User: What is the target, and where does the binder sit?

Reply: It is a bacterial MOSC domain-containing protein. The site is a patch of short helices and loops mixing nonpolar and positively charged side chains. Every structure and binding effect described here is computed, not measured.

User: The target sequence is MSAARTGQVVAVCSSPTGGVPKYPQLQVEVGPHGIDGDYHAGPYNRHKKKGEPEPNRRQLTIVAQEVLDEMNLLLDIQLKPGDLAENVLVWGLGDLSDLQPGDRLRLGPVLVEVTAQNQPCKTVAVYHPLLVKHLYGRRGVTAVVLEPGTLRPGDPVTLLRATAAPAGDG

The starting binder, a helical miniprotein of 67 residues, is SKLEELEELMKKIREYYRKYGDDDEAESILEAARAILKYESIEDAIEFLEDVLKQLKEELEAKEAEQ

Modelled complex:
Amino acid sequence: MSAARTGQVVAVCSSPTGGVPKYPQLQVEVGPHGIDGDYHAGPYNRHKKKGEPEPNRRQLTIVAQEVLDEMNLLLDIQLKPGDLAENVLVWGLGDLSDLQPGDRLRLGPVLVEVTAQNQPCKTVAVYHPLLVKHLYGRRGVTAVVLEPGTLRPGDPVTLLRATAAPAGDG
Amino acid sequence: SKLEELEELMKKIREYYRKYGDDDEAESILEAARAILKYESIEDAIEFLEDVLKQLKEELEAKEAEQ
């Protein structure tokens, strides 16, 4: 294995309801379709309101602690784990803005595959009216679960880049 | 005018998300633009929406290349 981007899980968060915040937990059980008890878990996409149901491609959301830190400094606010509606808060991998669909993250015993950069969420404007603007393209990634397991703060994280051409250069 | 330009960009954002996303995602972008208009400037709001549309076009093109 060549040198890989590695980091750690800072927090794991869930909520039975949509919006903000999600709540830090001592651990979460990551099932085949997301975190047990979390609003966004399940086999079908809850955001698709029209047409036929689609598979859930947003089973987990993963956000960088670095982004929370940057927003807190920039906007003079106090974002805490779960405040951006993330399931998994990670540190040590940068802001995740360069991750692409197909990239994988090993999160302790859990393996996930990135499906997209996370979509904007106006509910975070409760923290600051310009937060959605500053988070655009930097609110982490959505992913699907490939290997379930129990995930805890402190667990190691490893980025496993897809090798599909032509991927954007980092 | 700048206001007409802003309104046209907002319309394009709604059209994109109506086809490829949902109304909540569109409203998230539009509320951000309104906040920029209120706290910064109309020029900055236009620039923000132009940047978003550019990024959405790039993402759509990448998806179509995968199919």
């Amino acid at each position: 294995m060549s040198a890989a981007r590695t980091g750690q899980v800072v927090a794991v968060c869930s909520s039975p309801t949509g919006g903000v915040p999600k709540y830090p937990q001592l651990q979460v059980e990551v099932g085949p379709h997301g975190i047990d008890g979390d609003y966004h878990a399940g086999p079908y996409n809850r955001h698709k309101k029209k047409g036929e149901p689609e598979p859930n491609r947003r089973q987990l959301t993963i956000v960088a602690q670095e982004v929370l830190d940057e927003m807190n400094l920039l906007l003079d606010i106090q974002l805490k784990p779960g405040d951006l509606a993330e399931n998994v808060l990670v540190w040590g991998l940068g802001d995740l803005s360069d991750l692409q669909p197909g990239d994988r993250l090993r999160l302790g015993p859990v393996l996930v595959e990135v499906t997209a950069q996370n979509q904007p969420c106006k509910t975070v404007a409760v923290y600051h009216p310009l937060l959605v603007k500053h988070l655009y393209g930097r609110r982490g990634v959505t992913a699907v679960v490939l290997e379930p397991g129990t995930l805890r703060p402190g667990d190691p994280v490893t980025l496993l880049r897809a090798t599909a051409a032509p991927a954007g250069d980092g | 005018s700048k206001l007409e330009e802003l309104e046209e960009l907002m319309k394009k954002i709604r059209e994109y998300y109506r086809k490829y996303g949902d109304d909540d995602e569109a409203e998230s972008i539009l509320e951000a633009a309104r906040a920029i208009l209120k706290y910064e400037s109309i020029e900055d709001a236009i620039e923000f929406l132009e940047d978003v549309l550019k990024q959405l076009k790039e993402e759509l093109e990448a998806k179509e290349a995968e199919q």

Each mutant is compared with the parent sequence, the best binder so far. What happens with Tyr17→Asp, Glu27→Leu and Phe48→Tyr in the binder?

Reply: In the parent, Tyr17 on helix 1 hydrogen-bonds to target Gln119, Glu27 on helix 2 touches target Lys122, and Phe48 on helix 3 rests against target Lys133 and Tyr136. The mutant is predicted to weaken binding greatly. It has no reliable pose, and the blame cannot be divided among the replacements.

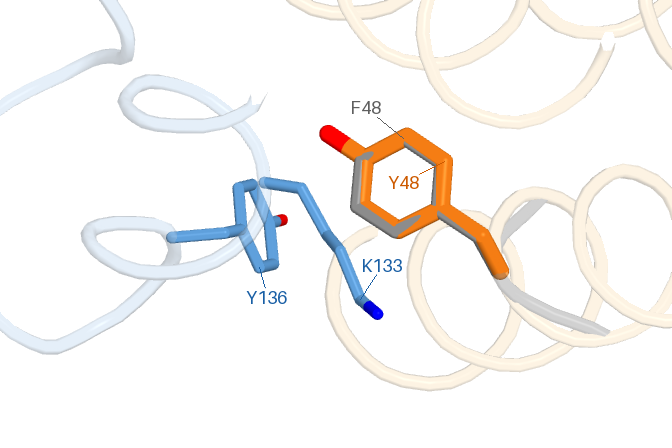
Phe48→Tyr overlaid on the parent's pose near Lys133 and Tyr136, with the old side chain gray, the new one orange and target residues blue. Dashes in these pictures mark polar contacts in a single prediction; the discussion ignores those that don't recur across predictions.

User: What about Glu25→Lys with Ala32→Val?

Reply: Both lie on helix 2. Glu25 forms a salt bridge with target Arg58 and touches Gln119, while Ala32 meets target Val132. Computed binding goes down sharply, leaving the pose uncertain. Charge repulsion from Arg58 or crowding by the branched valine could be responsible.

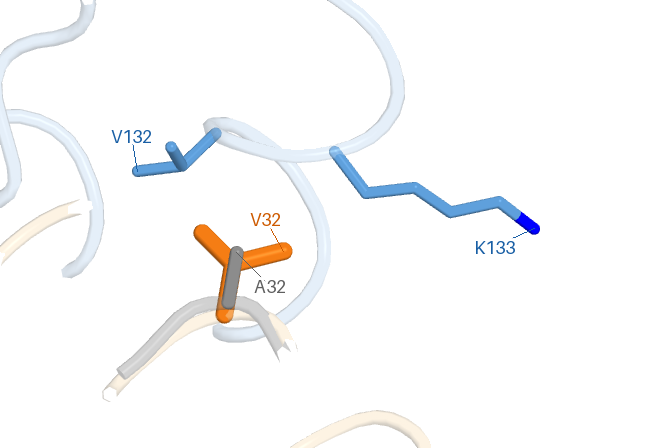
Ala32→Val overlaid on the parent's pose beside target Val132 and Lys133.

User: And Ala32→Trp alone?

Reply: This swaps the methyl group against target Val132 for a double ring. It is predicted to be very harmful, and no dependable pose emerges. The helix probably lies too close to the target here to admit such bulk.

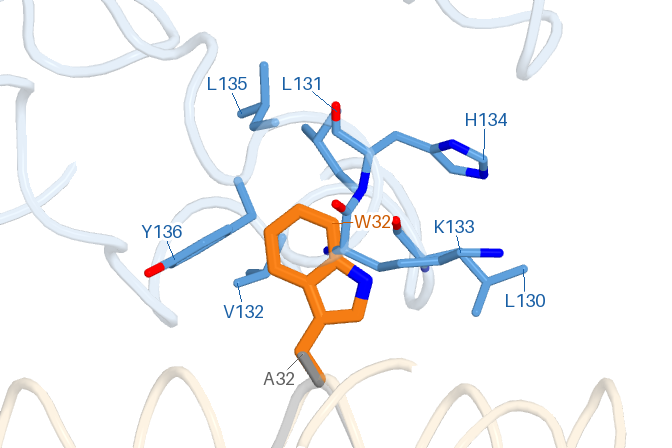
Ala32→Trp overlaid on the parent's pose, with target residues Leu130 through Tyr136.

User: How do Ser28→Glu and Gln55→Leu fare?

Reply: Ser28 on helix 2 nestles against target Pro120, Cys121 and Lys122, hydrogen-bonding to the Lys122 backbone. Gln55 on helix 3 touches and hydrogen-bonds to target Tyr136. The mutant underperforms badly in silico, without a trustworthy pose. Glutamate may be too long for serine's niche, and leucine's side chain cannot hydrogen-bond.

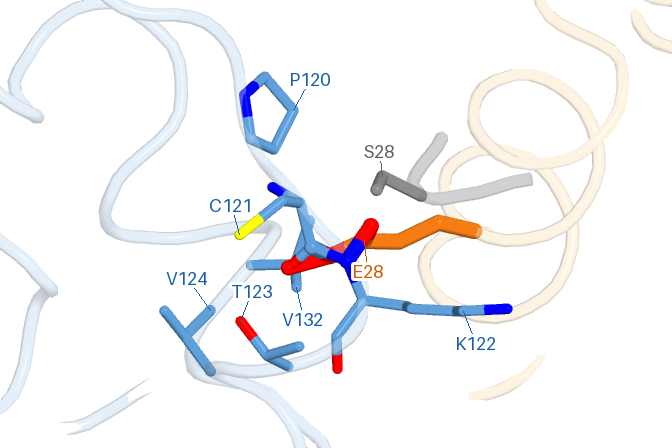
Ser28→Glu near target Pro120, Cys121 and Lys122.

User: What do Asp22→Leu and Ile36→Tyr do?

Reply: Asp22, in a binder loop, contacts target His47, and Ile36 on helix 2 leans on target Lys133. The pair is predicted to diminish binding severely. The pose is unreliable, but a disturbed loop or an oversized ring are possible causes.

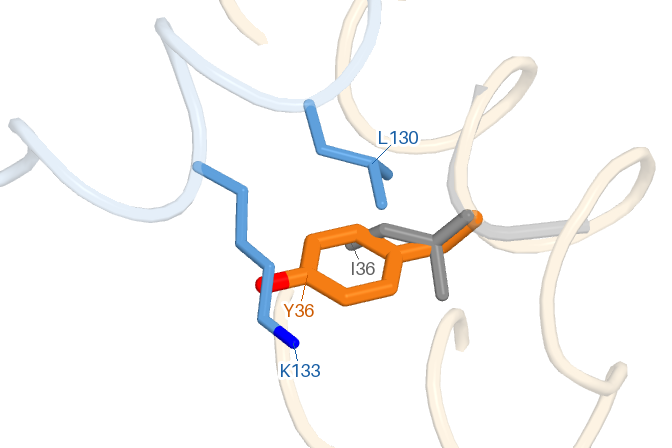
Ile36→Tyr overlaid on the parent's pose near target Leu130 and Lys133.

User: Suppose helix 2 takes Glu27→Tyr, Ala35→Leu and Tyr39→Phe.

Reply: Glu27 touches target Lys122, while Ala35 and Tyr39 both lie against target Pro129. Computed binding goes down, and the placement becomes doubtful. Leucine might crowd the proline, though either other replacement could matter.

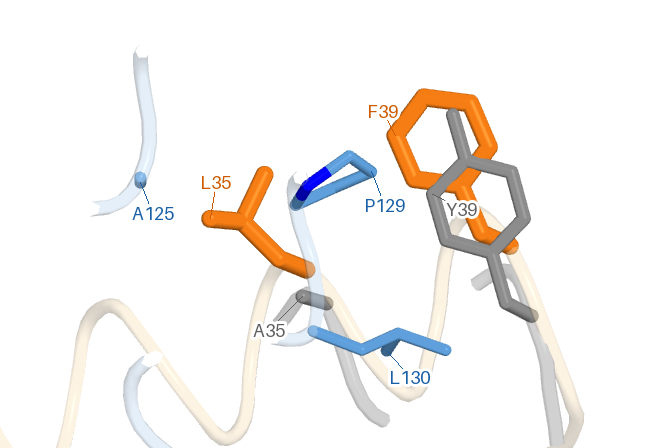
Tyr39→Phe and Ala35→Leu near target Ala125, Pro129 and Leu130.

User: What about Tyr17→Ser, Glu25→Asp and Glu40→Ala?

Reply: Tyr17 bonds to target Gln119 and Glu25 pairs with target Arg58. Glu40 on helix 2 touches target Leu130 and forms a salt bridge with Lys133. Together the replacements are predicted to be highly harmful. No convincing pose remains, perhaps because shorter side chains cannot reach those partners.

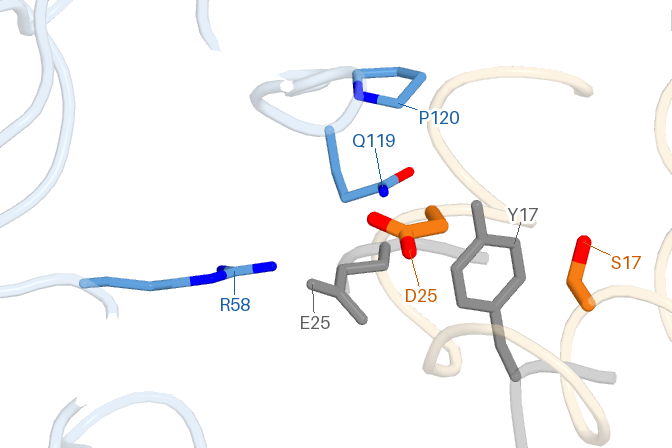
Glu25→Asp and Tyr17→Ser near target Arg58, Gln119 and Pro120.

User: And Ile36→Ser with Gln55→Asp?

Reply: Ile36 leans on target Lys133, and Gln55 both touches and hydrogen-bonds to target Tyr136. This mutant is predicted to strengthen binding and becomes the parent sequence. Ser36 still meets Lys133, while Asp55 keeps just the hydrogen bond. Smaller polar groups may let the helices settle better, but neither replacement can be credited alone.

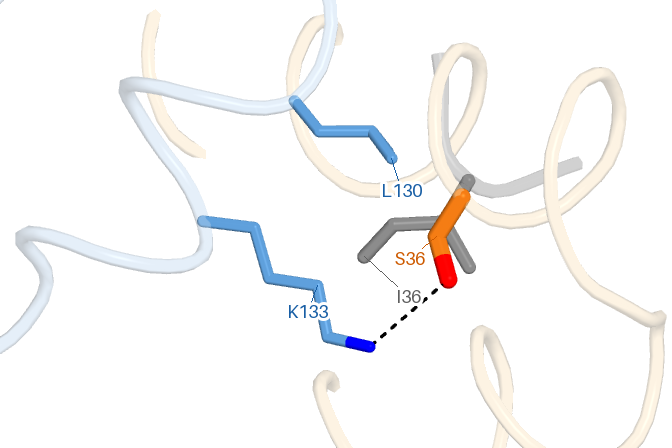
Ile36→Ser beside target Leu130 and Lys133.

User: What does Ile29→Met do?

Reply: In this parent, Ile29 on helix 2 contacts target Pro120 and Tyr136. Computed binding goes up, so methionine is carried forward. It touches only Tyr136, so the contacts don't explain the gain. An unbranched, flexible side chain may simply fit more comfortably.

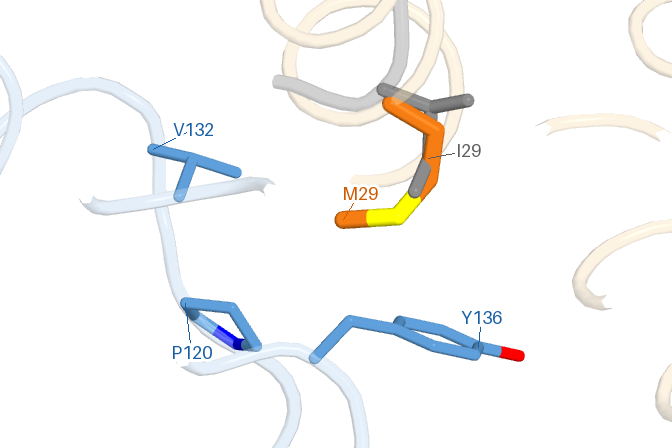
Ile29→Met among target Pro120, Val132 and Tyr136.

User: How about Phe48→Ile and Asp55→Tyr?

Reply: Phe48 covers target Lys133 and Tyr136, and Asp55 hydrogen-bonds to that same tyrosine. The mutant is predicted to weaken binding drastically, with no credible pose. Losing a flat ring at 48 or adding a bulky one at 55 could spoil the fit around Tyr136.

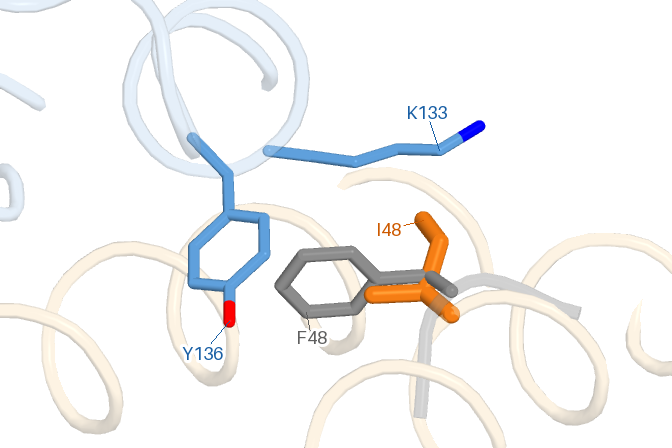
Phe48→Ile overlaid on the parent's pose beside target Lys133 and Tyr136.

User: And Ser36→Trp with Glu40→Gln?

Reply: Ser36 touches target Lys133. Glu40 pairs with that lysine, contacts Leu130 and now hydrogen-bonds to target His134. In silico, the mutant underperforms by a wide margin and cannot be placed reliably. Tryptophan may crowd the lysine, and neutral glutamine cannot form the salt bridge.

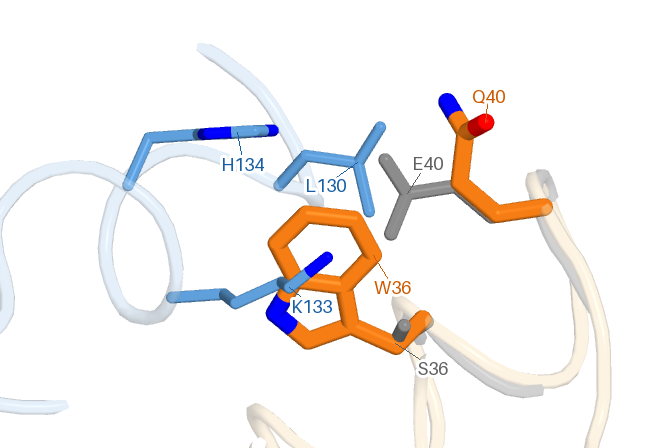
Ser36→Trp and Glu40→Gln overlaid on the parent's pose near target Leu130, Lys133 and His134.

User: What happens with Asp24→Ala and Ala32→Leu?

Reply: Asp24 on helix 2 forms a salt bridge with target Lys49, and Ala32 sits against target Val132 and Lys133. Computed binding goes down steeply, and the pose is uncertain. The lost charge may contribute, but leucine, like valine and tryptophan, plausibly overfills position 32.

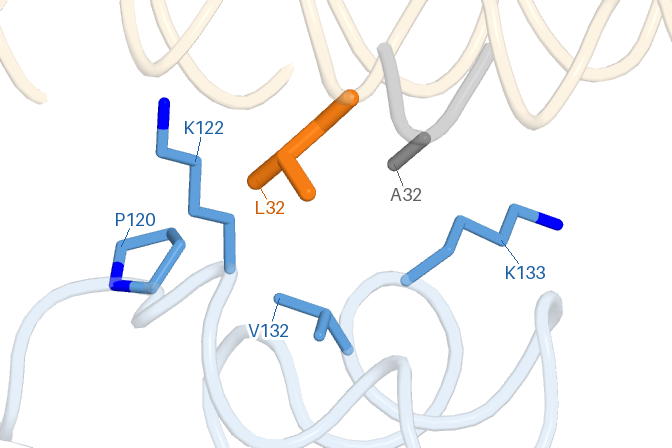
Ala32→Leu among target Pro120, Lys122, Val132 and Lys133.

User: What about Met29→Phe?

Reply: Met29 rests on target Tyr136. The replacement is predicted to be harmless but no real improvement, so methionine stays. Phenylalanine touches target Val132 as well as Tyr136. Elsewhere, binder Asp24 gains a salt bridge to Lys122 while binder Tyr39 loses Pro129, so the changes may cancel.

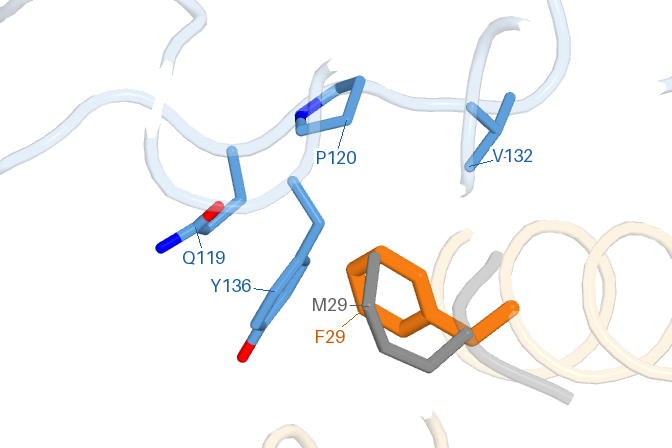
Met29→Phe among target Gln119, Pro120, Val132 and Tyr136.

User: How do Glu27→Asp and Asp51→Arg fare?

Reply: Glu27 now only grazes target Lys122, and Asp51 on helix 3 hardly reaches target Tyr136. The pair is predicted to boost binding, and both enter the parent sequence. Asp27 forms a salt bridge with Lys122, while Arg51 lies against Tyr136 and hydrogen-bonds to its backbone. Either new interaction could outweigh the accompanying loss of binder Glu40's bond to His134.

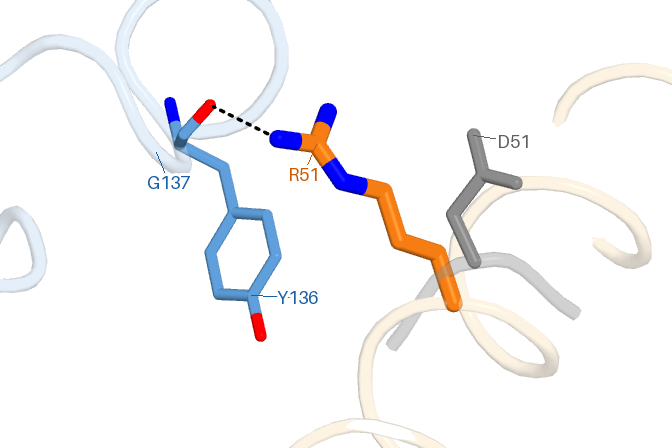
Asp51→Arg beside target Tyr136 and Gly137.

User: And Glu50→Gln with Arg51→Gln?

Reply: Glu50 on helix 3 has no lasting target contact, whereas Arg51 holds target Tyr136 by its side chain and backbone. Computed binding is essentially unchanged, and the parent stays. Gln50 makes no steady contact either, and Gln51 only brushes Tyr136. This suggests that arginine's contacts are dispensable.

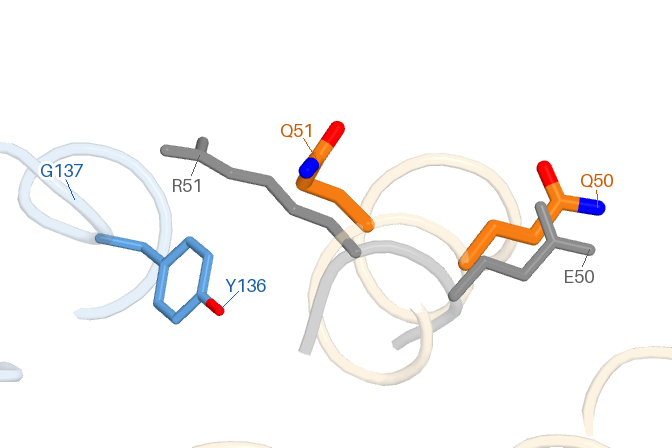
Arg51→Gln and Glu50→Gln near target Tyr136 and Gly137.

User: What does Ser28→His do?

Reply: Ser28 fits against target Cys121 and Lys122 and bonds to the latter's backbone. Histidine is predicted to diminish binding greatly. It still touches Lys122 but loses Cys121 and the hydrogen bond, and binder Asp27 loses its salt bridge. Gains elsewhere, binder Glu40 with His134 and Asp55 against Tyr136, do not compensate. As with glutamate, the niche seems too small.

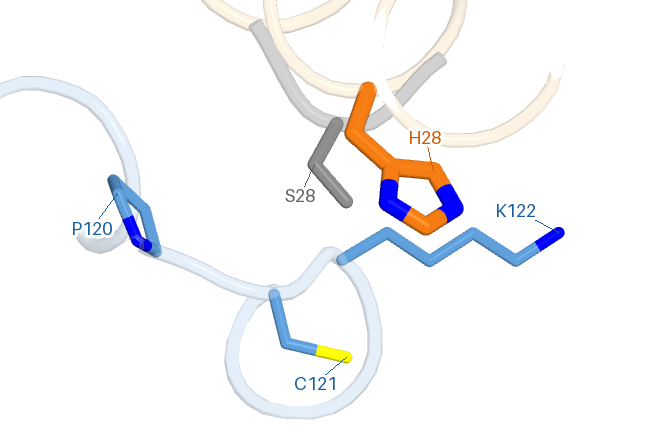
Ser28→His beside target Pro120, Cys121 and Lys122.

User: What about Phe48→Tyr and Arg51→Met?

Reply: Phe48 lies against target Lys133 and Tyr136, while Arg51 touches Tyr136 and bonds to its backbone. This mutant underperforms in silico. Tyr48 keeps both contacts, and Met51 keeps the packing without the hydrogen bond. Since Gln51 is tolerated without that bond, the added hydroxyl at 48 is a suspect, though methionine itself is not excluded.

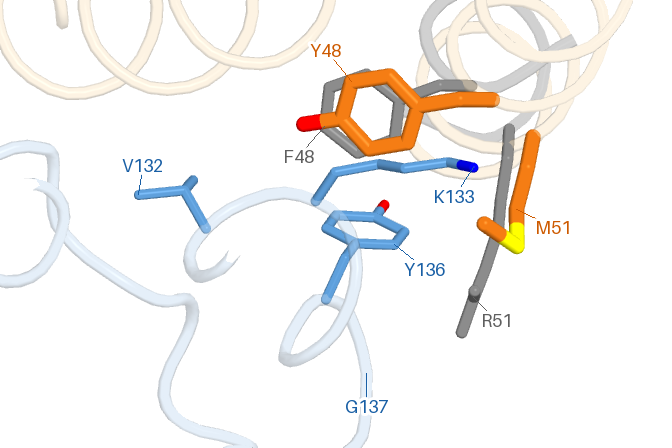
Phe48→Tyr and Arg51→Met near target Val132, Lys133, Tyr136 and Gly137.

User: And Ile13→Val, Glu25→Gln and Glu58→Ala?

Reply: Binder Ile13 on helix 1 and Glu58 on helix 3 have no steady target contact, and Glu25 by now only skims target Gln119. The combination is predicted to be helpful, and all three are kept. Gln25 hydrogen-bonds to the backbone of target Pro120, and binder Glu40 regains His134. An amide can donate to a backbone carbonyl where a carboxylate cannot, which may explain the gain. Val13 and Ala58 still make no steady contact but could act indirectly.

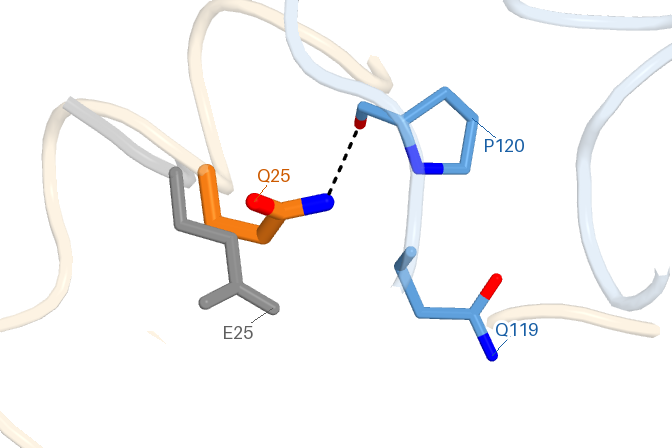
Glu25→Gln beside target Gln119 and Pro120.

User: Which design is best overall?

Reply: The mutant just described, which far outperforms the start in silico and has a confidently predicted interface. It carries Ile13→Val, Glu25→Gln, Glu27→Asp, Ile29→Met, Ile36→Ser, Asp51→Arg, Gln55→Asp and Glu58→Ala.

Its sequence is SKLEELEELMKKVREYYRKYGDDDQADSMLEAARASLKYESIEDAIEFLERVLKDLKAELEAKEAEQ

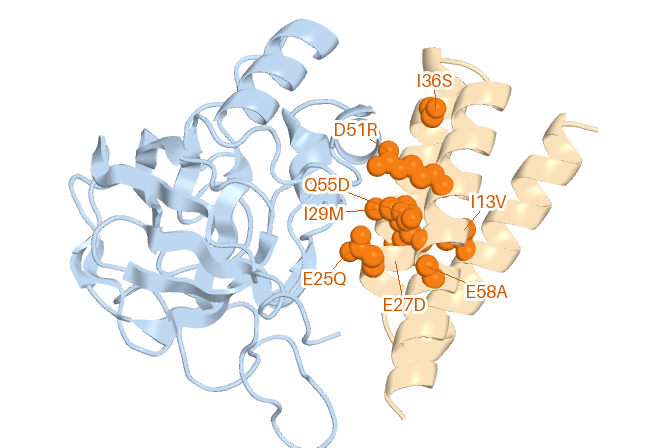
The whole final complex, with the target pale blue, the binder pale orange and side chains that differ from the start as orange spheres.

User: What does this target want from a binder?

Reply: The predictions favor an interface carried by helices 2 and 3, with small residues at the closest approach: Ser28 bonding to the target's Lys122 backbone, and Ala32 against its Val132 and Lys133. Binder Ala35 and Tyr39 cover target Pro129, and serine appears to suit position 36.

They also favor acids facing the target's lysines, Asp27 at Lys122 and Glu40 at Lys133, plus an amide at 25 for the Pro120 backbone. Target Tyr136 is best surrounded by methionine or phenylalanine at 29, nonpolar Phe48 and Val52, and a hydrogen-bonding Asp55, with arginine or glutamine at 51.

The clearest thing to avoid is bulk at 28 or 32. Large rings at 36, nonpolar or aromatic residues at 55, and replacing Glu40 or Phe48 also look unfavorable, though that evidence comes only from combined replacements.